Side-chain replacements in a minibinder against RelE

The binder covers a largely helical face of RelE, the toxin of a bacterial addiction module. Charged and aromatic side chains line this surface, and beside them a strand contributes to a small hydrophobic patch.

Target sequence: MKPIKFVATALDDLREFPLVVRRECGYQLDRAQHGLEPADWKAMPGVGLGVREIRVRDHTGAFRVIYAAKLADYVYVLHCFQKKSQKTSAADLNLAAKRLAQVVAEIKEGER

Starting binder sequence: MSEEERLAEEFAKVAKKLKKDPNNSKLKKKAKKIAKKLGKKLIKRAKRRGINWEIIEGLLYKSLEMIEKGEDLTKNAKIFKLYAKQ

Folding the sequences together gives this model.
């Protein structure tokens, strides 16, 4: 089982999700920790290799959790957000990519 | 063996019985009782340790849904055992 690290504000953002959505995201992240695929996910090659988006929906909207499971010793949760349109916005993708770059830099620093 | 570990073993035993008889209301009630007690203890422990208790909360509530629907709890039971040993 790989432990989870929530990057920057990602945990606070997850905690702001509606209760039912937060619980579903928690279950899918538990599956990811055990090397299982989330029930509904999409590859995010535009963010980085091995990056995935968990997809959860309720009556208030569509919610996303972008994470990386192919790095080092952790599942890194990069960004948790509610979608405002059918496509994940450039701002959300860029934030996830920025946080991934920060994680990669931290991993390389720890290897020294 | 900790109380969490005992509850996880007990849940695994009931999950096996439910797999064979998934619409048994008595087994469903027993499974939910064990899952709630175990899950709440694990969440409390995770909160004290500053760990992401939301993950364990997700497992608990999904398991309660699966018990009610008569779904196979085998994987959930194994995961509860892993959390209980931490």
């Amino acid at each position: 089982m790989k432990p989870i690290k929530f990057v920057a504000t990602a945990l606070d953002d997850l905690r702001e999700f509606p209760l039912v959505v937060r619980r579903e995201c928690g279950y899918q992240l538990d599956r990811a920790q055990h090397g299982l695929e989330p029930a509904d996910w999409k590859a995010m090659p535009g963010v980085g290799l091995g990056v995935r988006e968990i997809r959860v929906r309720d009556h208030t909207g569509a919610f996303r959790v972008i994470y990386a499971a192919k790095l080092a010793d952790y599942v890194y949760v990069l960004h948790c957000f509610q979608k405002k349109s059918q496509k994940t916005s450039a701002a959300d993708l860029n934030l996830a990519a920025k946080r991934l770059a920060q994680v990669v830099a931290e991993i390389k620093e720890g290897e020294r | 063996m900790s109380e969490e570990e005992r509850l996880a073993e007990e849940f695994a035993k009931v999950a096996k019985k439910l797999k064979k008889d998934p619409n048994n209301s008595k087994l469903k009630k027993k499974a939910k009782k064990i899952a709630k007690k175990l899950g709440k203890k694990l969440i409390k422990r995770a909160k004290r340790r500053g760990i992401n208790w939301e993950i364990i909360e997700g497992l608990l509530y999904k398991s309660l849904e699966m018990i009610e629907k008569g779904e196979d709890l085998t994987k959930n039971a194994k995961i509860f055992k892993l959390y209980a040993k931490q």

The 86-residue binder meets RelE mainly through its third and fourth helices. Binder I55 sits against target I4, G26, L29 and D30. Salt bridges join binder E54 to target R15, binder E57 to target R22 and R23, and binder K62 to target E24. Below, residues numbered 36 or lower belong to the target, and those from 51 upward to the binder.

All structures and binding outcomes here are computer predictions, not measurements. Each trial modifies the current lead, the best design so far, and is compared with it.

Trial 1 makes Y83H in the starting design, and the model reports essentially unaltered binding. On helix 4, the tyrosine rests against target M1 and hydrogen bonds to D30. Histidine keeps the hydrogen bond but leaves M1, which binder Q86 now contacts. The starting design remains the current lead.

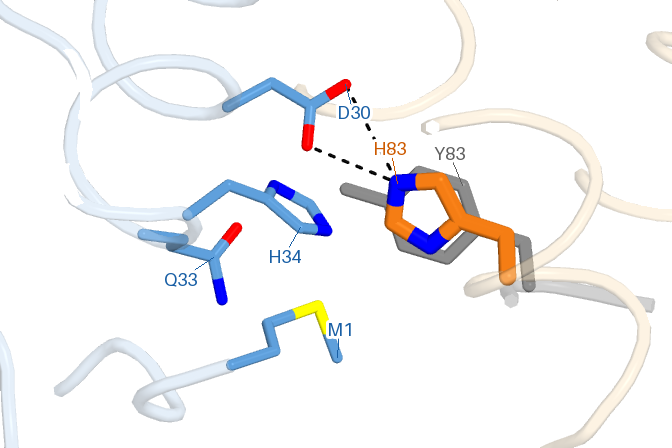
Y83H near target M1, D30, Q33 and H34, with the old side chain gray, the new one orange and target residues blue. Throughout, dashed lines are the polar contacts of just the one model drawn; the text counts only contacts that most of the models share.

Trial 2 introduces I79S, and the predicted verdict is a large improvement. The isoleucine, also on helix 4, lies against target H34, whereas serine hydrogen bonds to D30 and H34. This polar part of RelE probably prefers a hydrogen-bonding partner to a hydrocarbon. Binder W53, K75 and L82 also gain contacts with R22, L36 and M1, respectively. I79S is carried forward.

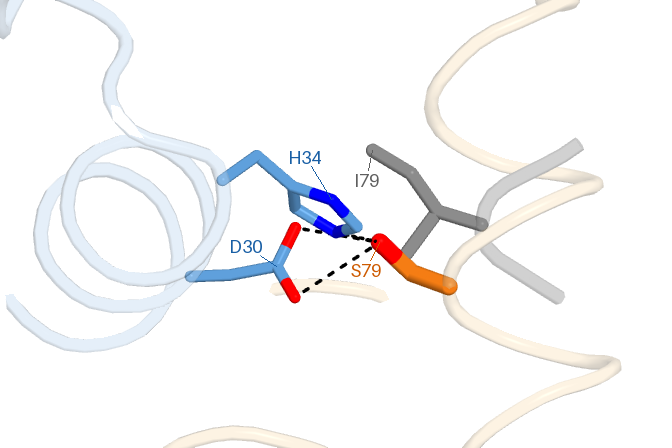
I79S beside target D30 and H34.

Once N76M is made in trial 3, the binder is expected to grip far more loosely than the current lead. The asparagine on helix 4 only grazes target Y27, and methionine settles against the ring. Elsewhere, however, binder E57 loses its salt bridge to R23, and binder K75 approaches the similarly charged R31. These electrostatic costs may outweigh the added packing. N76 stays.

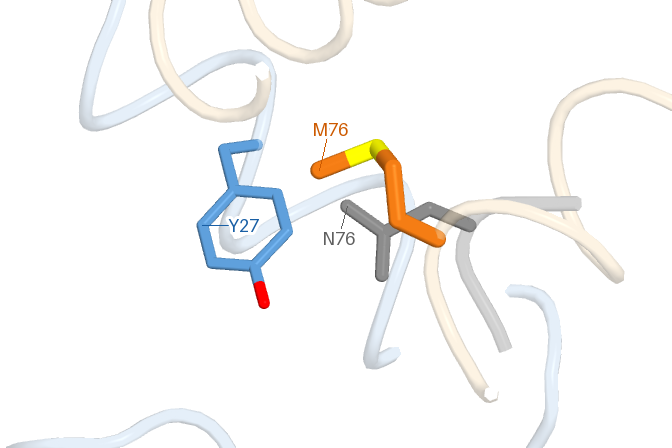
N76M beside target Y27.

Trial 4 returns to Y83H, now with S79 present, and the model reports improved binding. Histidine gives up tyrosine's hydrogen bond to target Q33 but retains the bond to D30 and the contact with M1. Binder S79 and L82 now lie against H34, suggesting that the smaller ring lets helix 4 settle. Y83H is kept, and the contrast with trial 1 shows how a replacement's value can depend on its neighbors.

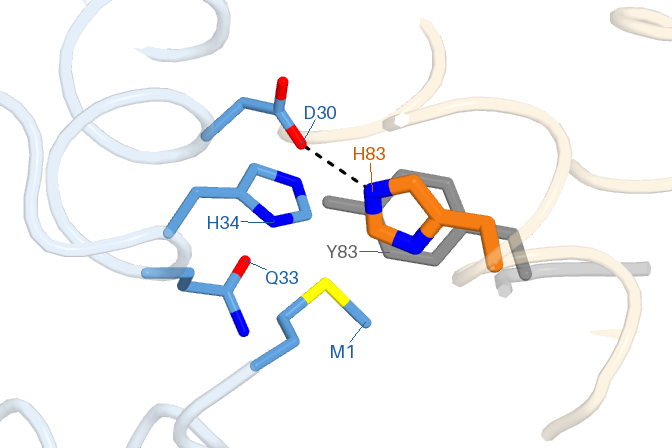
Y83H among target M1, D30, Q33 and H34.

With L59N in trial 5, the computed verdict is impairment. Leucine on helix 3 leans on target Y27, while asparagine only brushes Y27 and D30. A polar amide is probably a poor substitute for hydrocarbon at this spot, and L59 stays.

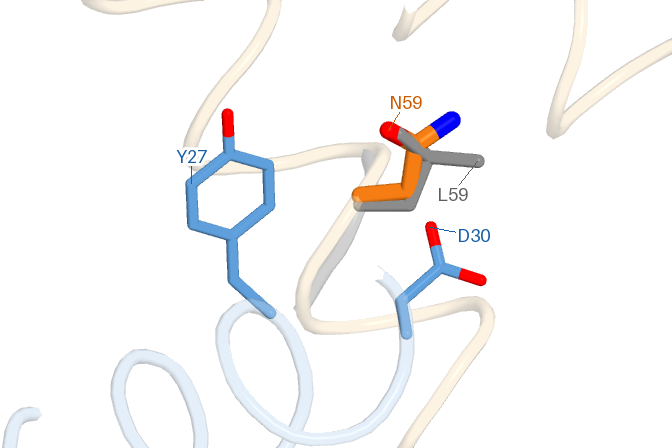
L59N beside target Y27 and D30.

After E57R in trial 6, the predicted grip is far looser. The glutamate on helix 3 forms salt bridges with target R22 and R23. Arginine puts a positive charge beside those same residues, presumably turning attraction into repulsion. The replacement is dropped.

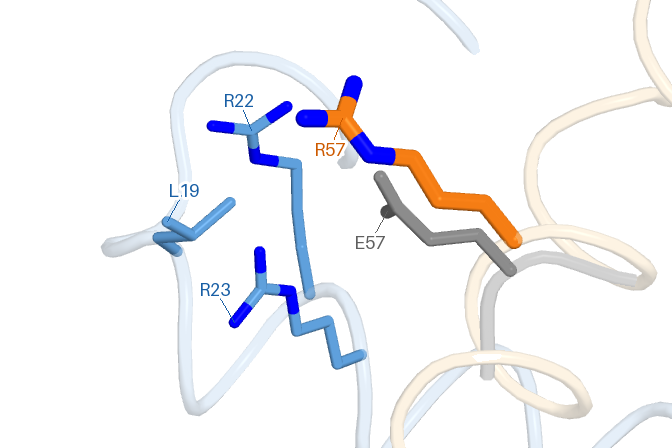
E57R near target L19, R22 and R23.

For I51E+L82S in trial 7, the model reports improved binding. Loop position 51 has no lasting target contact with either residue. On helix 4, S82 preserves leucine's contacts with M1 and H34 and adds a hydrogen bond to H34, while binder S79 lets go of that histidine. Binder W53 also comes to rest on R22. The new bond may help, but neither replacement is tested alone. Both enter the current lead.

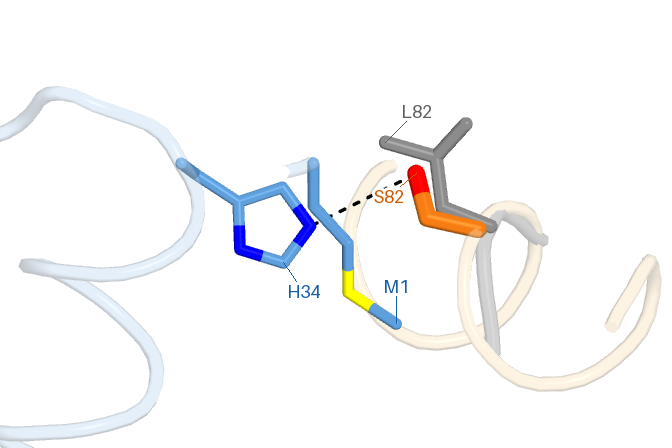
L82S beside target M1 and H34.

Trial 8 introduces W53Q+L59Y, and the predicted verdict is impairment. Glutamine loses tryptophan's contact with target R22, and tyrosine lies against D30 instead of Y27. Binder E57 also loses its salt bridge to R23. The bulkier residue at 59 may shift helix 3, although either replacement could be responsible. Neither is kept.

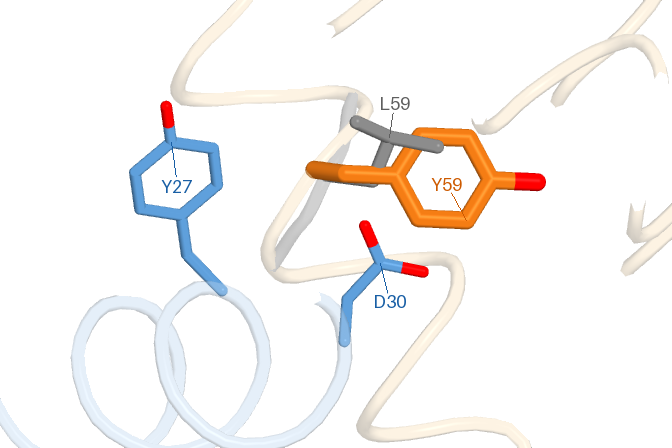
L59Y beside target Y27 and D30.

Once W53D+Y61Q is made in trial 9, the binder is expected to hold about as tightly as the current lead. Aspartate leaves target R22 and only skims R15, while glutamine maintains tyrosine's contact with R23. Neither aromatic ring on helix 3 appears essential. The current lead stands.

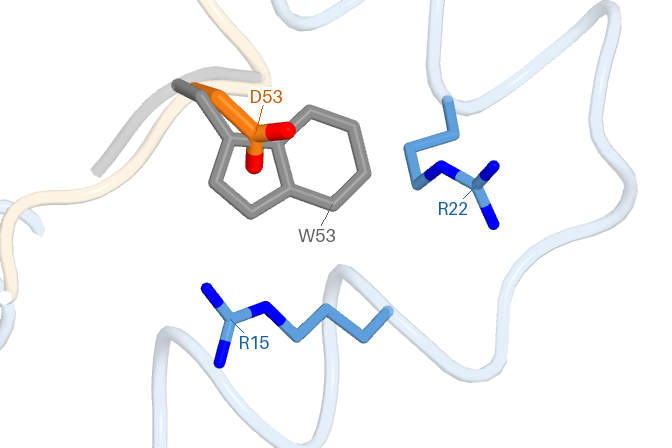
W53D near target R15 and R22.

For M66F+T74S in trial 10, the model reports little change in binding. Phenylalanine on helix 3 rests on target Y27, which methionine hardly reaches, and position 74 on helix 4 stays out of steady contact. The added packing brings no evident benefit, and the pair is set aside.

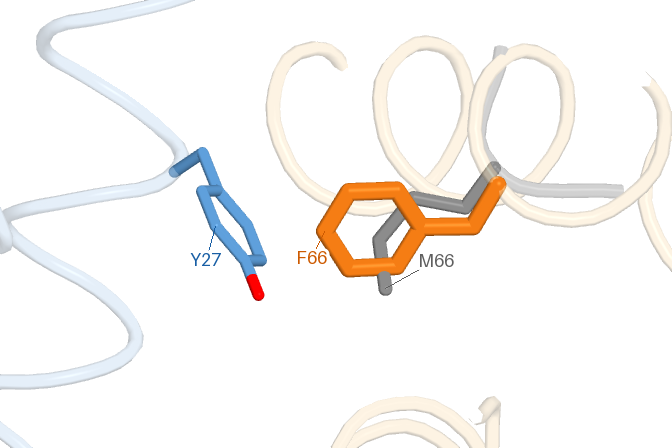
M66F beside target Y27.

With G58N+K62V in trial 11, the computed verdict is severe impairment. In the current lead, G58 lies just within reach of target R23, G26 and Y27, while K62 pairs with E24 and lies along Y27. The variant cannot be placed reliably on RelE, so its contacts are unknown. Crowding at 58 and loss of charge at 62 are both plausible causes. The pair is dropped.

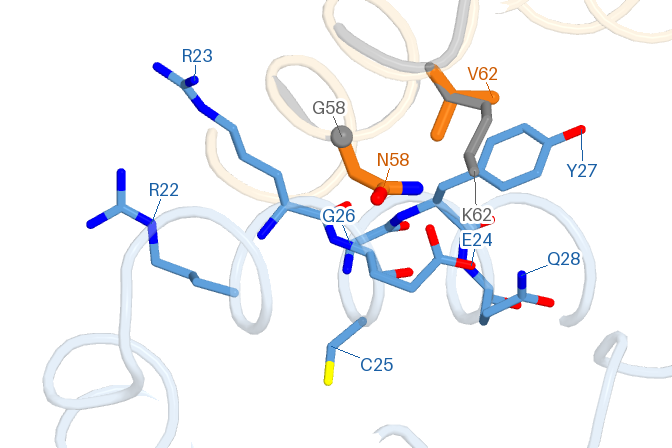
G58N+K62V laid onto the earlier design's pose, near target R23, E24, G26 and Y27.

After E57I in trial 12, the predicted grip is much weaker. Isoleucine still touches target R23 but cannot form salt bridges with it or with R22, and binder W53 loses its contact with R22. Together with E57R, this suggests that the negative charge itself matters. E57 stays.

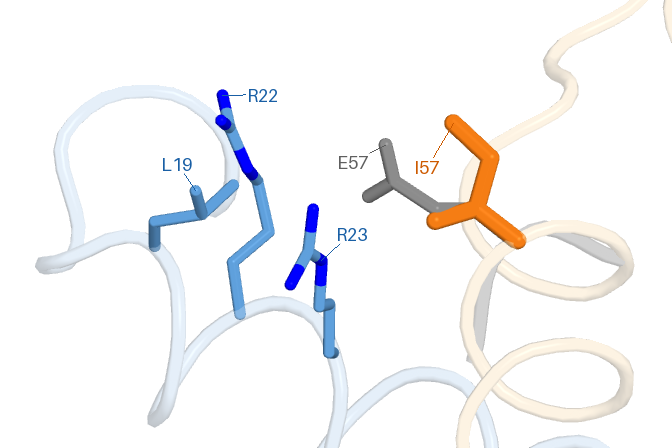
E57I near target L19, R22 and R23.

For I55Y in trial 13, the model reports greatly impaired binding. In the current lead, isoleucine nestles among target I4, F6, L29 and D30. Tyrosine keeps I4 and D30 but trades the hydrophobic F6 and L29 for G26 and Q33, and binder N52 leaves L11. The large, rigid ring probably fits the patch poorly, and it is not kept.

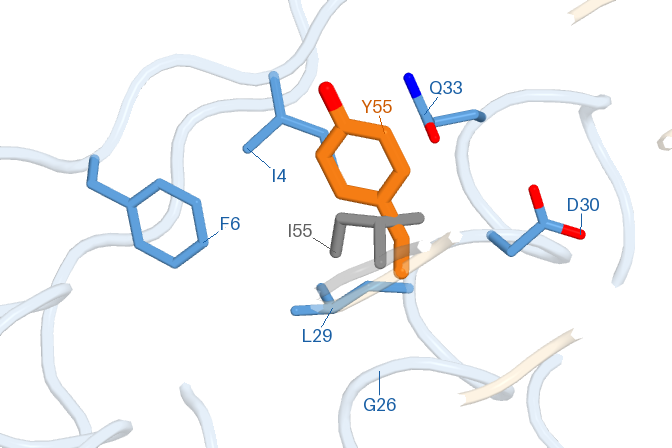
I55Y among target I4, F6, G26, L29, D30 and Q33.

Trial 14 introduces I55H+Y61W, and the predicted verdict is impairment. Histidine, like tyrosine, loses target F6 and L29. Tryptophan maintains the contact with R23, but binder E57 no longer pairs with that arginine. The result agrees with a poor fit for rings at 55, though Y61W may contribute. Both are dropped.

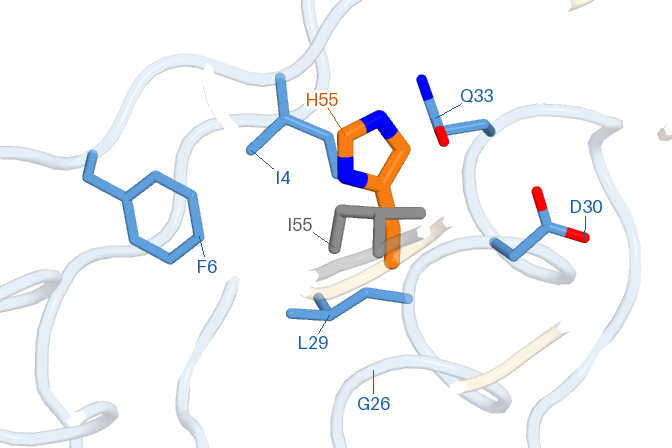
I55H among target I4, F6, G26, L29, D30 and Q33.

Once I55M+S82A is made in trial 15, the expected grip is about the same. Flexible, nonpolar methionine reaches the same target residues as isoleucine. Alanine loses serine's hold on H34, but binder S79 resumes hydrogen bonding to it, which may compensate. The current lead is unchanged.

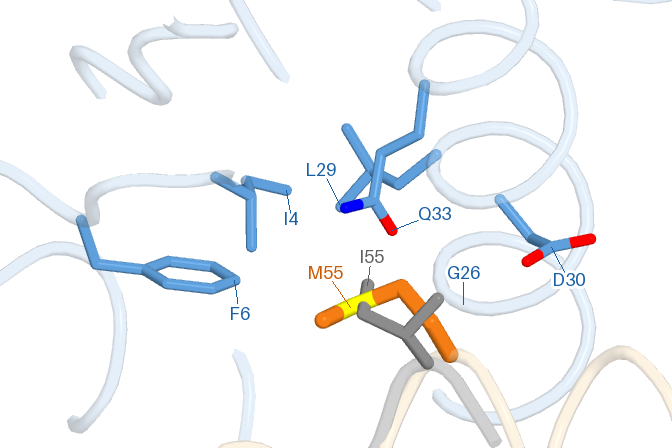
I55M among target I4, F6, G26, L29, D30 and Q33.

For K62F+S79H in trial 16, the model reports essentially unaltered binding. Phenylalanine lies against target E24 and Y27 without lysine's salt bridge. Histidine keeps the hydrogen bond to D30 and adds packing with D30 and H34, so position 79 evidently need not be small. Binder E57 loses its bridge to R23, while K75 moves away from the like charge of R31. Gains and losses may cancel, and neither replacement is kept.

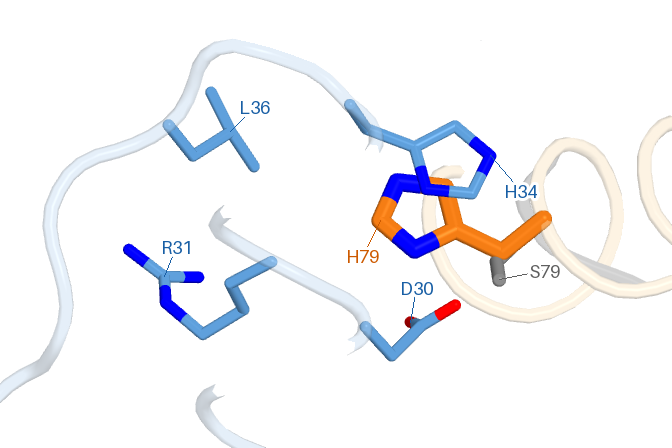
S79H near target D30, R31, H34 and L36.

With G58E in trial 17, the computed verdict is severe impairment. No dependable bound arrangement emerges, so there are no new contacts to explain the result. Glycine, lacking a side chain, probably lets helix 3 approach target R23, G26 and Y27 more closely than glutamate or the earlier asparagine allows. G58 stays.

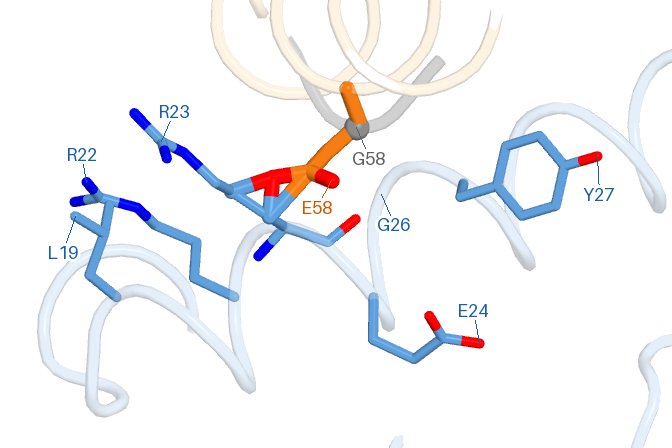
G58E near target R22, R23, E24, G26 and Y27.

After L59V+Y61F in trial 18, the binder is predicted to grip about as tightly as the current lead. Valine touches target D30 instead of Y27, and phenylalanine rests on R23 without needing tyrosine's hydroxyl. Given the earlier asparagine and tyrosine at 59, compact aliphatic character may matter more there than contact with Y27 itself. The current lead stands.

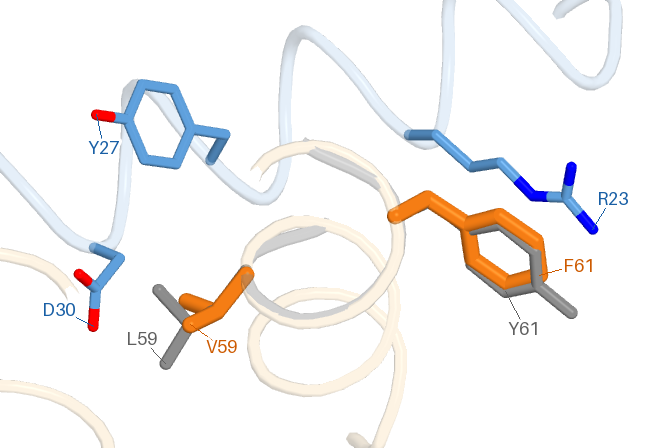
L59V+Y61F near target R23, Y27 and D30.

For E54D in trial 19, the model reports little change in binding. The shorter acid on helix 3 loses contact with target R22 but keeps the salt bridge to R15, which binder W53 now also touches. Preserving the charge pair seems sufficient, and the current lead retains E54.

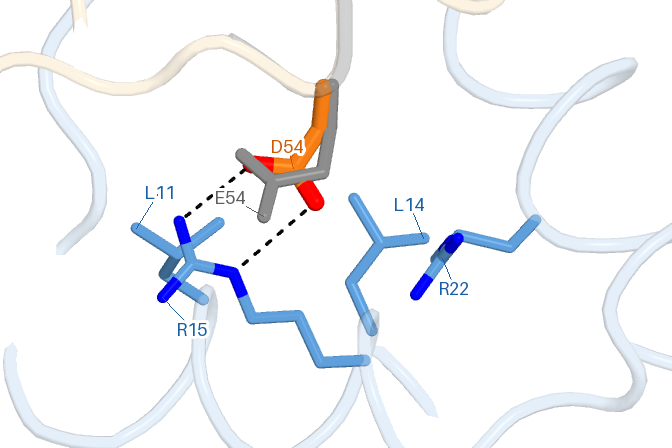
E54D near target L11, L14, R15 and R22.

The best design overall is that of trial 7, which carries I51E+I79S+L82S+Y83H. It is predicted to bind far better than the starting design, and its interface is modelled with confidence.

Final binder sequence: MSEEERLAEEFAKVAKKLKKDPNNSKLKKKAKKIAKKLGKKLIKRAKRRGENWEIIEGLLYKSLEMIEKGEDLTKNAKSFKSHAKQ

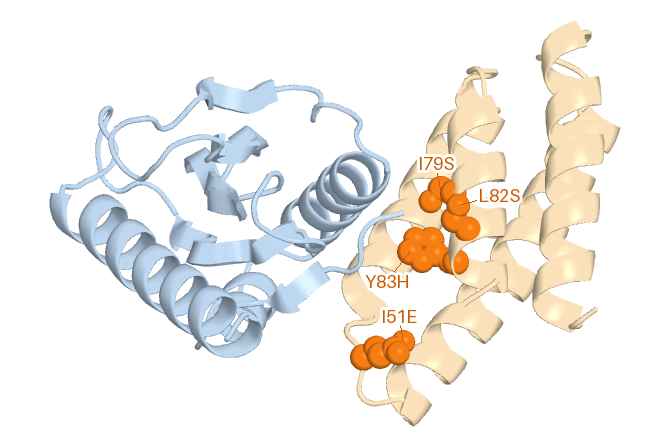
The final complex, with RelE pale blue, the binder pale orange and the side chains that differ from the start as orange spheres.

On helix 3, the predictions favor an acid at 57 facing target R22 and R23, glycine at 58, and isoleucine or methionine at 55 reaching I4, F6 and L29. A compact aliphatic residue suits 59, either acid serves at 54, and positions 53 and 61 appear more permissive. On helix 4, they favor hydrogen-bonding side chains facing target D30 and H34, most clearly serine at 79, then histidine at 83 alongside it, and less certainly serine at 82. They advise against a positive or nonpolar residue at 57, added bulk at 58, rings at 55, a polar amide at 59 and methionine at 76.